# Fitting an antibody to an archaeal Rieske protein

A proline in a surface loop sat at the centre of this site, its nonpolar ring surrounded by aromatic side chains from an antibody. It belonged to the target, an archaeal Rieske (2Fe-2S) protein, and the binder was an Fv, a pair of heavy and light variable domains. Every structure and outcome here came from a computational model, so the effects are plausible but have not been measured.

Target sequence: MPFVKIGKTSDVQNRKGRLFIVNGNRVAVFNVNGEFFAIDSRCPHHGIDLAGGYLNGKIVTCPGHGWEFDLETGENVILPVSVRKYNIKSEGGNLLLEI

Starting antibody: VH: EVQLVESGGGLVQPGGSLRLSCAASGFDFEEYYFNWVRQAPGKGLEWVSYISASSSYIYYADSVKGRFTISRDNAKNSLYLQMNSLRAEDTAVYYCARTYFDLEGNTAHVHWGQGTLVTVSS VL: DIQLTQSPSSLSASVGDRVTITCQASQDNVLLFNWYQQKPGKAPKLLIYDITRLQTGVPSRFSGSGSGTDFTFTISSLQPEDIATYYCQQFSRGRLSTFGGGTKVEIK

The two are predicted to dock like this:
């Protein structure tokens, strides 16, 4: 699958997430000390935007019911559920998403 | 045709060790989380242990912590439970359970094996 | 560690009766809550997940509700094939899962 430029690395503040709409997909992109991660933004419980979730290291907590997801794997940390993980990289100040 | 077949149960003396296996077929093993759940004869269900698909998240009930080790081998489609320092209260049927909740698809992928009996007695 | 107090431990009812089983969590730390049916000699079967969601193939007479620490499982019209033991299960913020003690349901 091709990498698509979705924005710049400066668009996502350190220790924060931001929502991107890419080809109709809602993608939450997180900046963890200069390393970027991308997951489906919809928490599978009630569809709440994970881009606005609480970030602690590489774990994002959904602001709805406190479900926690690992940004490296898409796995929930205790529940047998997951979110889609996307491959993302930065090159020359650009964010590139494989989609 | 999801199948989970537990094995490795049997009679063992207190303080002994036993290794349970759960052989899986009919699905993509690496995509699922697994639990061990036990049931003492005539008693209720007791959660024992949990392992995530990537093995990044592993948890144990307090009653077995430090004595039991859950593991998986995705290449062999197999889940394991190493049980050390066995006690009489560990006597139970041990089930492996495949679990995954697809909330967007409104279905759950939950399947239990038929269990293997572990008896800890002198 | 969350304990689930399931009530009653057993009950006997007539065909067609409404049956209600409750589970109370010792703490408000529940992230996911499920109900299982176990028939004698068989492995448990999931009926309801995430409090209210009916598993595929499960009859609509089964339902679940609740929030916080109080959870309820209902059979709206008991059938002969519903003779079984029922268990609640939770996954908690404490990174543990537990089951209730079970409720044995019999037909009068």
């Amino acid at each position: 699958m091709p990498f698509v430029k979705i924005g710049k690395t400066s668009d996502v503040q350190n220790r924060k997430g931001r929502l991107f709409i890419v080809n109709g997909n809602r993608v939450a992109v997180f900046n963890v000390n200069g390393e970027f991660f991308a997951i489906d933004s919809r928490c599978p419980h009630h569809g709440i935007d994970l881009a606005g979730g609480y970030l602690n290291g590489k774990i994002v907590t959904c602001p709805g019911h406190g479900w926690e997801f690992d940004l490296e794997t898409g796995e929930n940390v205790i529940l047998p559920v997951s979110v889609r993980k996307y491959n993302i990289k930065s090159e020359g100040g650009n964010l590139l998403l494989e989609i | 045709e999801v199948q989970l077949v537990e094995s490795g149960g049997g009679l063992v003396q207190p303080g002994g060790s036993l290794r349970l296996s759960c052989a899986a077929s009919g699905f993509d093993f690496e995509e699922y989380y697994f639990n061990w759940v036990r049931q003492a004869p005539g008693k209720g269900l007791e959660w024992v242990s949990y392992i995530s698909a990537s093995s990044s998240y592993i948890y144990y009930a307090d009653s077995v912590k430090g004595r039991f080790t859950i593991s998986r081998d995705n290449a062999k489609n197999s889940l394991y439970l190493q049980m050390n320092s066995l006690r009489a209260e560990d006597t139970a049927v041990y089930y492996c359970a495949r679990t995954y909740f697809d909330l967007e698809g409104n279905t759950a992928h939950v399947h239990w094996g038929q269990g293997t009996l572990v008896t800890v007695s002198s | 560690d969350i304990q689930l107090t399931q009530s009653p431990s057993s009950l006997s009812a007539s065909v067609g009766d409404r049956v209600t089983i409750t589970c109370q969590a010792s703490q408000d730390n529940v992230l996911l809550f499920n109900w299982y049916q176990q028939k004698p000699g068989k492995a448990p079967k999931l009926l309801i997940y995430d409090i209210t969601r009916l598993q595929t193939g499960v009859p609509s007479r089964f339902s679940g509700s609740g929030s916080g620490t109080d959870f309820t499982f209902t059979i709206s019209s008991l059938q002969p094939e519903d003779i079984a033991t029922y268990y609640c299960q939770q996954f908690s913020r404490g990174r543990l899962s537990t089951f209730g003690g079970g409720t044995k349901v019999e037909i009068k």

Antibody residues carry the prefix H: or L: for the heavy or light chain and are numbered sequentially along each. Residues without a prefix are the target's. The proline, Pro80, lay in a hydrophobic stretch from Val77 to Val81. The site also took in the acidic Glu68, Asp70, Glu72 and Glu75, and a patch formed by Pro44, His45 and Trp67. Each mutant was built on and compared with the current lead, at first the starting antibody.

Mutant 1. Changing H:alanine 53 to lysine gave a better predicted binder. The alanine had hydrogen-bonded to Glu75 through its backbone. Lysine kept that bond, laid its long side chain against Glu75 and reached Ser82 with a new hydrogen bond. The extra reach, and a positive charge beside an acid, probably explained the gain. This mutant became the current lead.

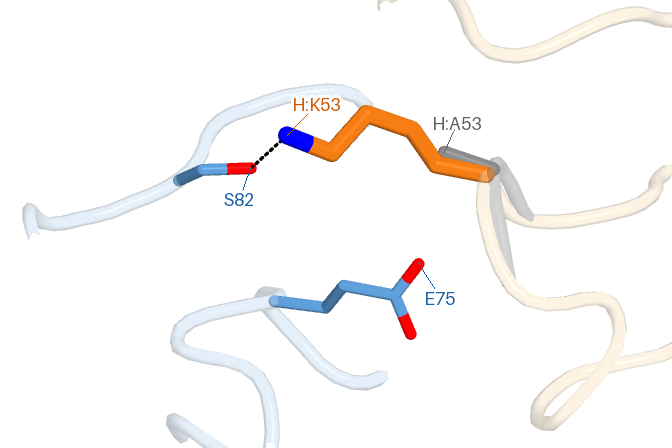
H:alanine 53 to lysine, with the old side chain in gray, the new one in orange and the target's Glu75 and Ser82 in blue. Here and below, any dashes link polar atoms that lie close in one sampled model; the text follows the consensus of the predictions, so the two can differ.

Mutant 2. Changing H:tyrosine 33 to leucine made a much poorer predicted binder. Tyrosine had covered Pro80 and Val81 while hydrogen-bonding to Ser82 and the Val81 backbone. Leucine, shorter and with neither ring nor hydroxyl, retained only the Pro80 contact. Hydrophobicity alone was apparently not enough here.

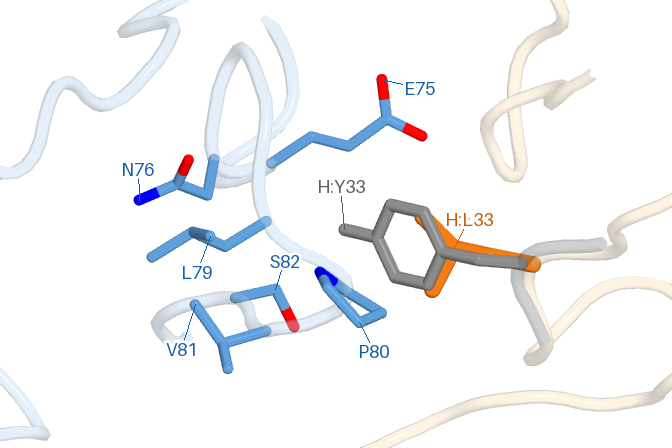
H:tyrosine 33 to leucine, beside Pro80, Val81 and Ser82.

Mutant 3. Together, H:tyrosine 57 to leucine, H:leucine 103 to arginine, L:aspartate 50 to serine and L:arginine 93 to tyrosine produced a far poorer predicted binder. In the lead, H:Tyr57 had met Asp70 and Val77, H:Leu103 had rested on the Pro44 patch, and L:Asp50 and L:Arg93 had hydrogen-bonded to His45 and the His65 backbone, respectively. The model could not place this mutant reliably, leaving no new contacts to interpret.

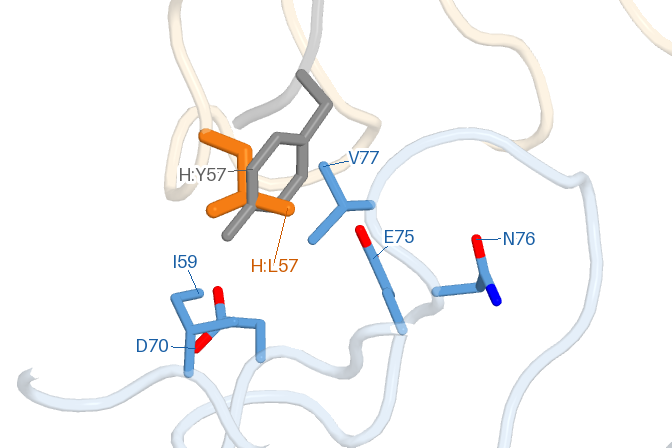
H:tyrosine 57 to leucine, shown with Asp70, Glu75 and Val77.

Mutant 4. The combination of H:tyrosine 57 to glutamine, H:tyrosine 59 to tryptophan, H:tyrosine 100 to serine and L:leucine 32 to isoleucine was a much poorer predicted binder. The original residues had lined the hydrophobic stretch at Val77, Ile78, Leu79 and Val81, with hydrogen bonds to Asp70 and the Val77 backbone. No trustworthy arrangement of the complex emerged, perhaps because so much of that lining changed at once.

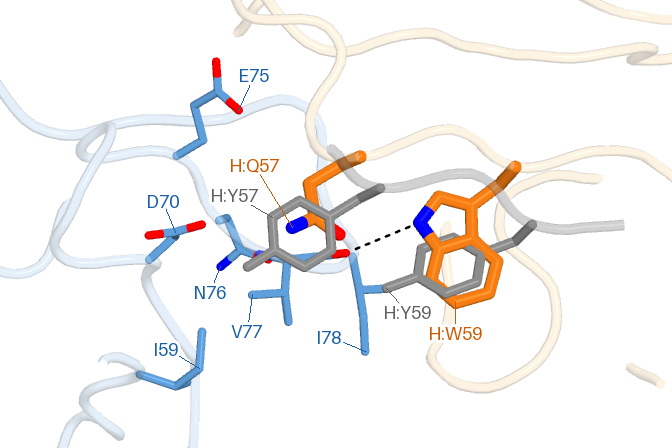
H:tyrosine 57 to glutamine and H:tyrosine 59 to tryptophan, shown with Asp70, Val77 and Ile78.

Mutant 5. With H:phenylalanine 101 changed to tyrosine, predicted binding stayed about level. The backbone-to-backbone hydrogen bond with Pro80 survived, as did the packing against it. Tyrosine also touched Val81, while H:Glu104 slipped off Pro44. There seemed to be room for a hydroxyl but little use for it, and the lead kept phenylalanine.

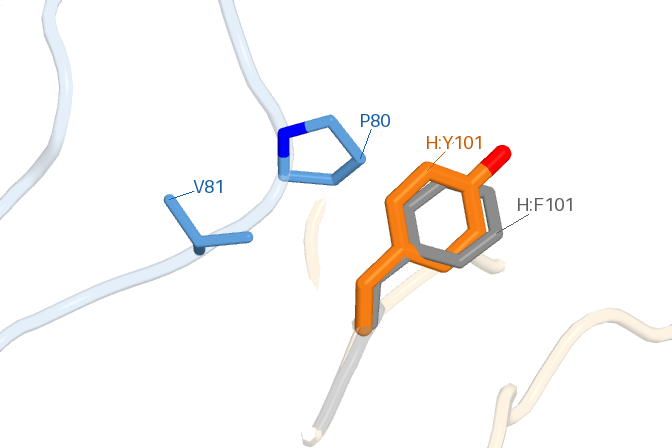
H:phenylalanine 101 to tyrosine, next to Pro80 and Val81.

Mutant 6. Changing H:tyrosine 33 to histidine, H:leucine 103 to phenylalanine, L:aspartate 50 to methionine and L:arginine 53 to leucine yielded a far poorer predicted binder. H:His33 still reached Pro80 and Ser82 but lost Val81. H:Phe103 kept Pro44 and traded His45 and Trp67 for Val81. L:Met50 leaned on His45 without the aspartate's hydrogen bond, and L:Leu53 made no lasting contact. With both the Pro80 loop and the Pro44 patch disturbed, no single change could be blamed.

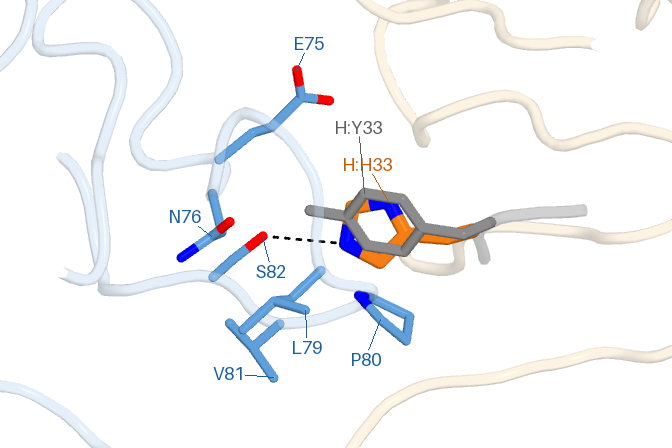
H:tyrosine 33 to histidine, near Glu75, Pro80, Val81 and Ser82.

Mutant 7. A mutant carrying H:serine 56 to tryptophan, H:tyrosine 59 to aspartate, H:tyrosine 100 to phenylalanine and L:arginine 53 to phenylalanine was a much poorer predicted binder. H:Trp56 settled against Asp70 and Glu72, and H:Phe100 spread from Val81 onto Pro80 and Ser82, while L:Phe53 stayed clear of the target. H:Asp59, however, gave up the tyrosine's hold on Val77 and Ile78, and the salt bridge from L:Arg95 to Glu68 disappeared. Those losses, and an added acid near an acidic surface, may have outweighed the new packing.

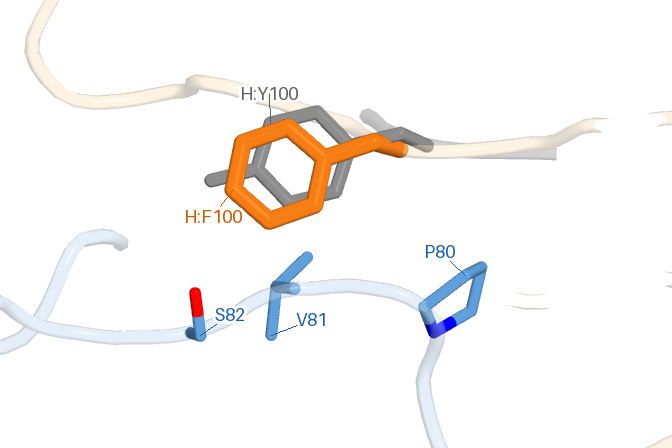
H:tyrosine 100 to phenylalanine, alongside Pro80, Val81 and Ser82.

Mutant 8. On its own, H:tyrosine 33 to glutamine made the antibody a far poorer predicted binder. Glutamine can form hydrogen bonds, yet it reproduced none of the tyrosine's and, like leucine, touched only Pro80. Similar results from a polar and a nonpolar replacement suggested that the tyrosine's size and shape mattered.

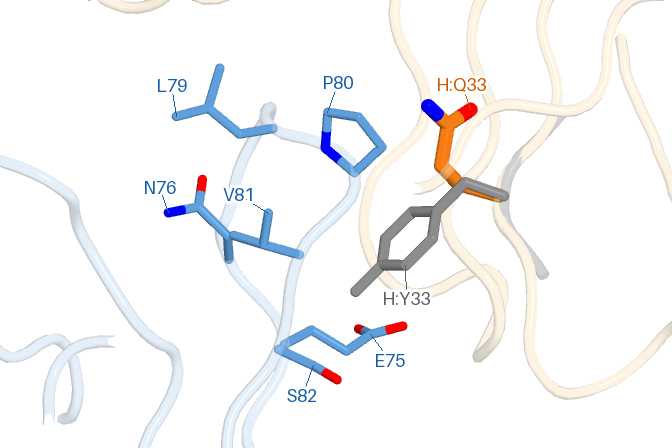
H:tyrosine 33 to glutamine, with the loop bearing Pro80, Val81 and Ser82.

Mutant 9. Pairing H:tyrosine 100 to proline with H:phenylalanine 101 to isoleucine resulted in a much poorer predicted binder. The aromatic pair had pressed against Val81 and Pro80, but their replacements only grazed them, and the backbone hydrogen bond to Pro80 was gone. Proline and the branched isoleucine both restrict the backbone, so they may have reshaped this loop, CDR-H3.

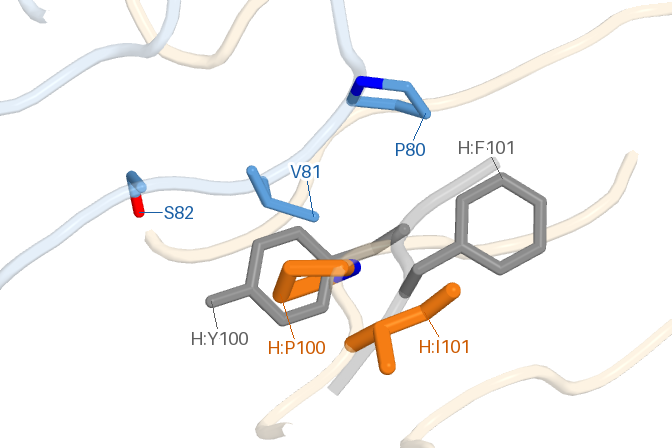
H:tyrosine 100 to proline and H:phenylalanine 101 to isoleucine, near Pro80, Val81 and Ser82.

Mutant 10. Changing L:leucine 32 to aspartate gave neither a better nor a poorer predicted binder. Aspartate lay against Trp67 and Leu79 as leucine had, amid scattered gains and losses elsewhere. Burying a charge is normally costly, so this position may have been partly open to water. The change was not kept.

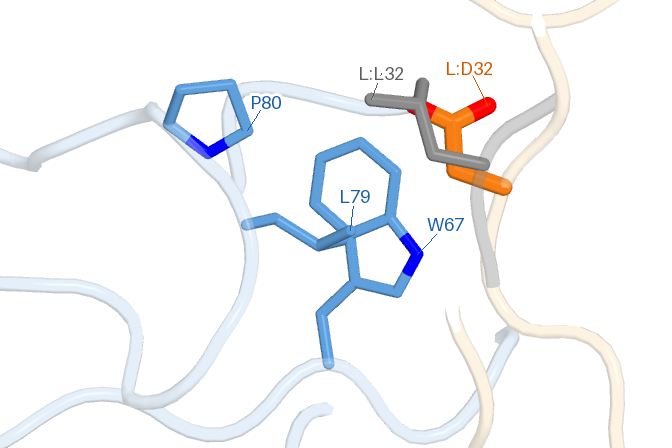
L:leucine 32 to aspartate, beside Trp67, Leu79 and Pro80.

Mutant 11. Combining H:phenylalanine 101 to proline with L:aspartate 50 to asparagine led to a far poorer predicted binder. H:Pro101 touched Pro80 and Val81 but lost the backbone hydrogen bond, consistent with proline having no amide hydrogen to donate. L:Asn50 merely brushed His45, where aspartate had formed a hydrogen bond. Either loss could have mattered, though the missing bond to Pro80 echoed mutant 9.

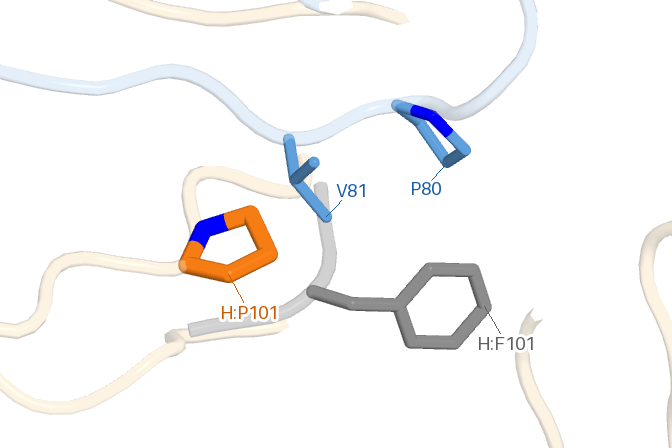
H:phenylalanine 101 to proline, with Pro80 and Val81.

Mutant 12. The change of H:tyrosine 50 to lysine left predicted binding much as it was. Lysine preserved the hydrogen bond to the Ile78 backbone, but not the bond to the Leu79 backbone or the packing against Ile78 and Pro80. New contacts from H:Tyr33 to Asn76 and Leu79, and from H:Tyr100 to Ser82, may have compensated. The current lead stood.

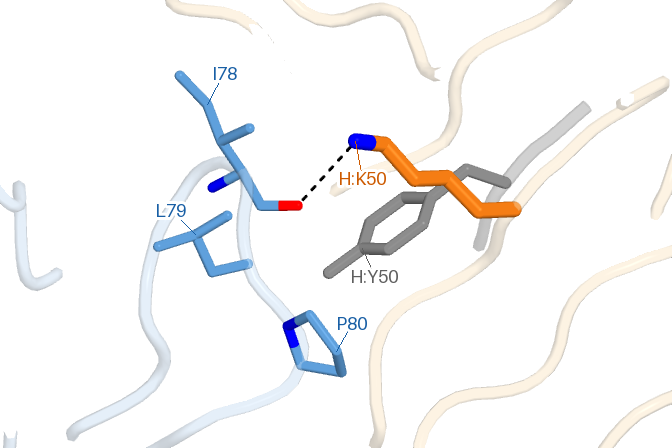
H:tyrosine 50 to lysine, next to Ile78, Leu79 and Pro80.

Mutant 13. With H:tyrosine 33 changed to glycine and H:leucine 103 to histidine, the antibody was a much poorer predicted binder. Glycine had no side chain to offer Pro80, Val81 or Ser82, and H:Tyr50 lost its grip on Ile78 and Leu79 as well. H:His103 kept Pro44 and Trp67 but not His45. Mutants 2 and 8 made the missing tyrosine the likelier cause, although the changes were not separated.

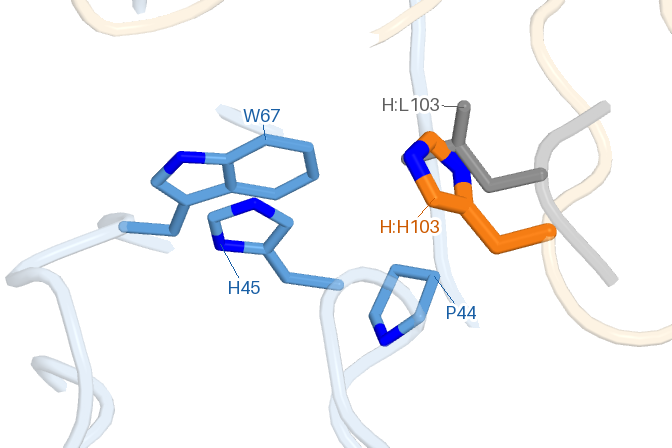
H:leucine 103 to histidine, shown with Pro44, His45 and Trp67.

Mutant 14. Changing H:glutamate 104 to phenylalanine and L:leucine 96 to histidine produced a better predicted binder. The glutamate had touched Pro44 and formed a salt bridge with Arg42, but it also sat near the like charge of Asp40. Phenylalanine rested against Arg42 and Pro44 without that repulsion. Both the old and new light-chain residues only skimmed Ile78, so the contacts pointed toward the heavy-chain change without proving its role. Both entered the current lead.

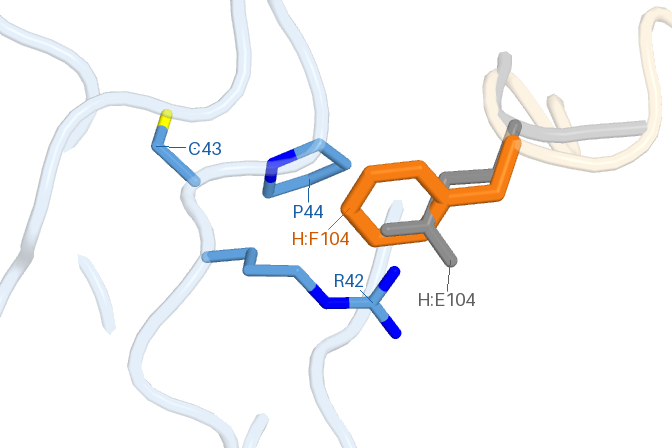
H:glutamate 104 to phenylalanine, beside Arg42, Cys43 and Pro44.

Mutant 15. The set of H:tyrosine 33 to phenylalanine, H:serine 56 to lysine, H:threonine 99 to valine and L:phenylalanine 91 to tyrosine made a better predicted binder. Where serine had hardly reached the target, H:Lys56 formed salt bridges with Asp70 and Glu72. H:Val99 kept the threonine's contact with Pro80 using a wholly nonpolar side chain, and L:Tyr91 stayed on Leu79 and Pro80. H:Phe33 lost the tyrosine's hydrogen bonds but still covered Glu75, Pro80 and Val81, suggesting that the large ring counted for more than the hydroxyl. The credit could not be divided, and all four changes were carried forward.

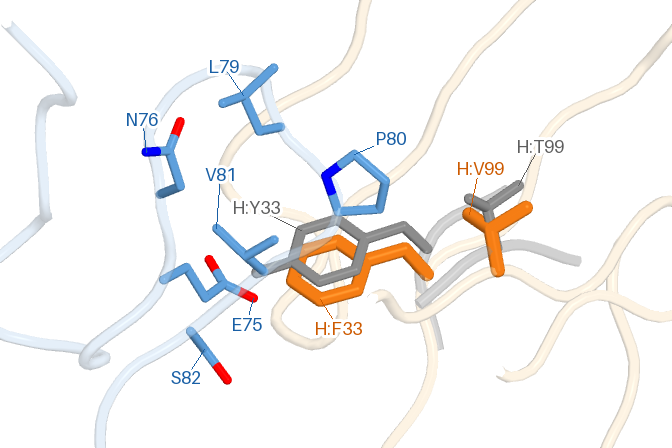
H:tyrosine 33 to phenylalanine and H:threonine 99 to valine, near Glu75, Pro80 and Val81.

Mutant 16. Changing L:serine 92 to arginine gave a comparable predicted binder. Neither residue did more than graze Ile78, so the new charge found no partner. Elsewhere, H:Tyr50 eased off Ile78 and L:Arg95 lost its salt bridge to Glu68, with no clear net cost. The lead retained serine.

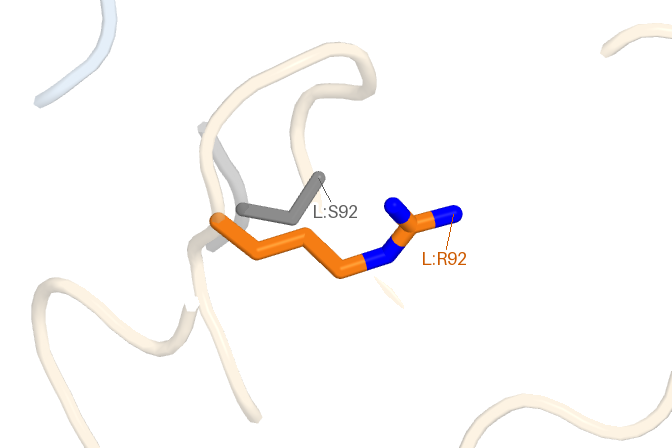
L:serine 92 to arginine, with no target residue near enough to be drawn.

Mutant 17. Taken together, H:phenylalanine 33 to valine, H:lysine 56 to glutamate, H:leucine 103 to methionine and L:aspartate 50 to leucine made a far poorer predicted binder. H:Val33 reached only Pro80. H:Glu56 lost the salt bridges and had no stable contact, as expected of an acid near Asp70 and Glu72. H:Met103 exchanged His45 for Val81, while L:Leu50 lay against His45 and Trp67 without a hydrogen bond. Any of these could have contributed.

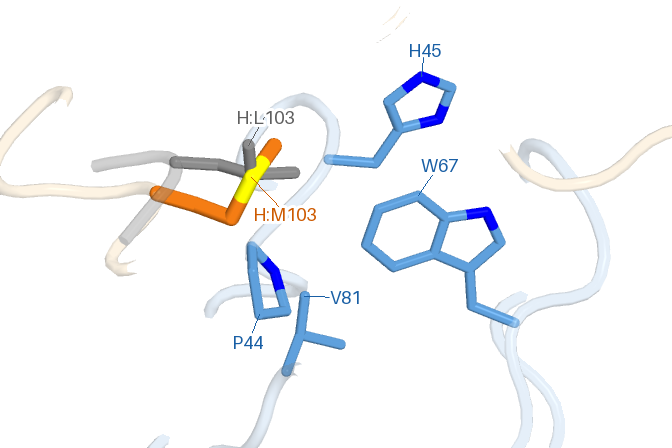
H:leucine 103 to methionine, among Pro44, His45, Trp67 and Val81.

Mutant 18. Changing H:serine 52 to histidine and L:leucine 31 to methionine yielded a much poorer predicted binder. Histidine replaced the serine's hydrogen bond to Glu75 with packing along Glu75, Val77 and Ile78 and bonds to the Asn76 and Ile78 backbone. L:Met31 kept Leu79 and added Trp67. These new contacts did not explain the drop, but crowding might have: H:Phe33, H:Tyr59 and L:Leu32 lost Val81, Ile78 and Trp67, respectively.

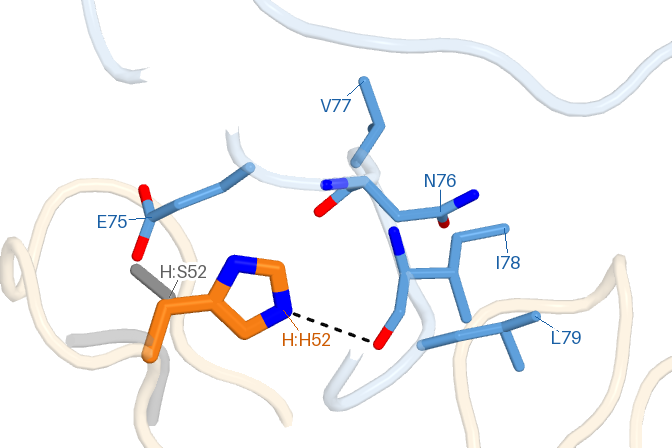
H:serine 52 to histidine, alongside Glu75, Asn76, Val77 and Ile78.

The best design overall was mutant 15, a far better predicted binder than the starting antibody, with a confidently modelled interface. It carried H:Lys53 from mutant 1, H:Phe104 and L:His96 from mutant 14, and its own H:Phe33, H:Lys56, H:Val99 and L:Tyr91.

Final antibody: VH: EVQLVESGGGLVQPGGSLRLSCAASGFDFEEYFFNWVRQAPGKGLEWVSYISKSSKYIYYADSVKGRFTISRDNAKNSLYLQMNSLRAEDTAVYYCARVYFDLFGNTAHVHWGQGTLVTVSS VL: DIQLTQSPSSLSASVGDRVTITCQASQDNVLLFNWYQQKPGKAPKLLIYDITRLQTGVPSRFSGSGSGTDFTFTISSLQPEDIATYYCQQYSRGRHSTFGGGTKVEIK

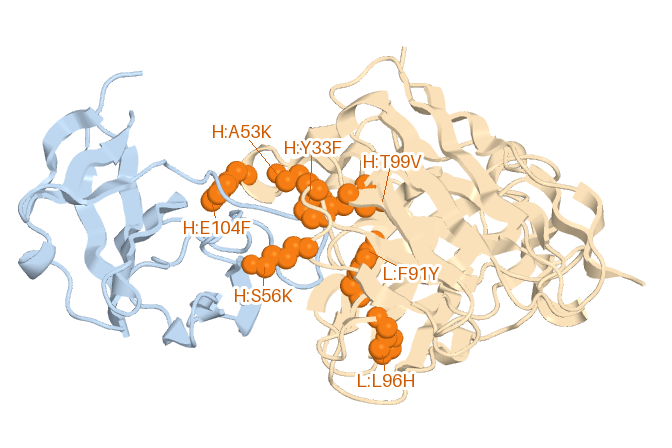
The whole final complex, with the target in pale blue, the antibody in pale orange and side chains that differ from the start as orange spheres.

The predictions favored a largely aromatic enclosure around Pro80 and its neighbors, built from H:Phe33, H:Val99, H:Tyr100, H:Phe101 and L:Tyr91. The clearest preference was for tyrosine or phenylalanine at H:33, where leucine or glutamine alone was very costly. Either ring also served at H:101, preserving the backbone bond to Pro80.

Along the acidic edge, the model favored lysine at H:53 and, as part of a group of changes, at H:56. The best design also kept a small hydrogen-bonding serine at H:52 and tyrosines at H:57 and H:59. Around Pro44 and His45, it used hydrophobic residues at H:103 and H:104 and a hydrogen-bonding aspartate at L:50. Apart from H:53, these positions were only changed in combination, so their individual needs were less certain. H:50, L:32 and L:92 each tolerated the one charged replacement tried.

The predictions argued against shrinking H:33, putting proline at H:100 or H:101, crowding H:52, or adding negative charge near the target's own acids.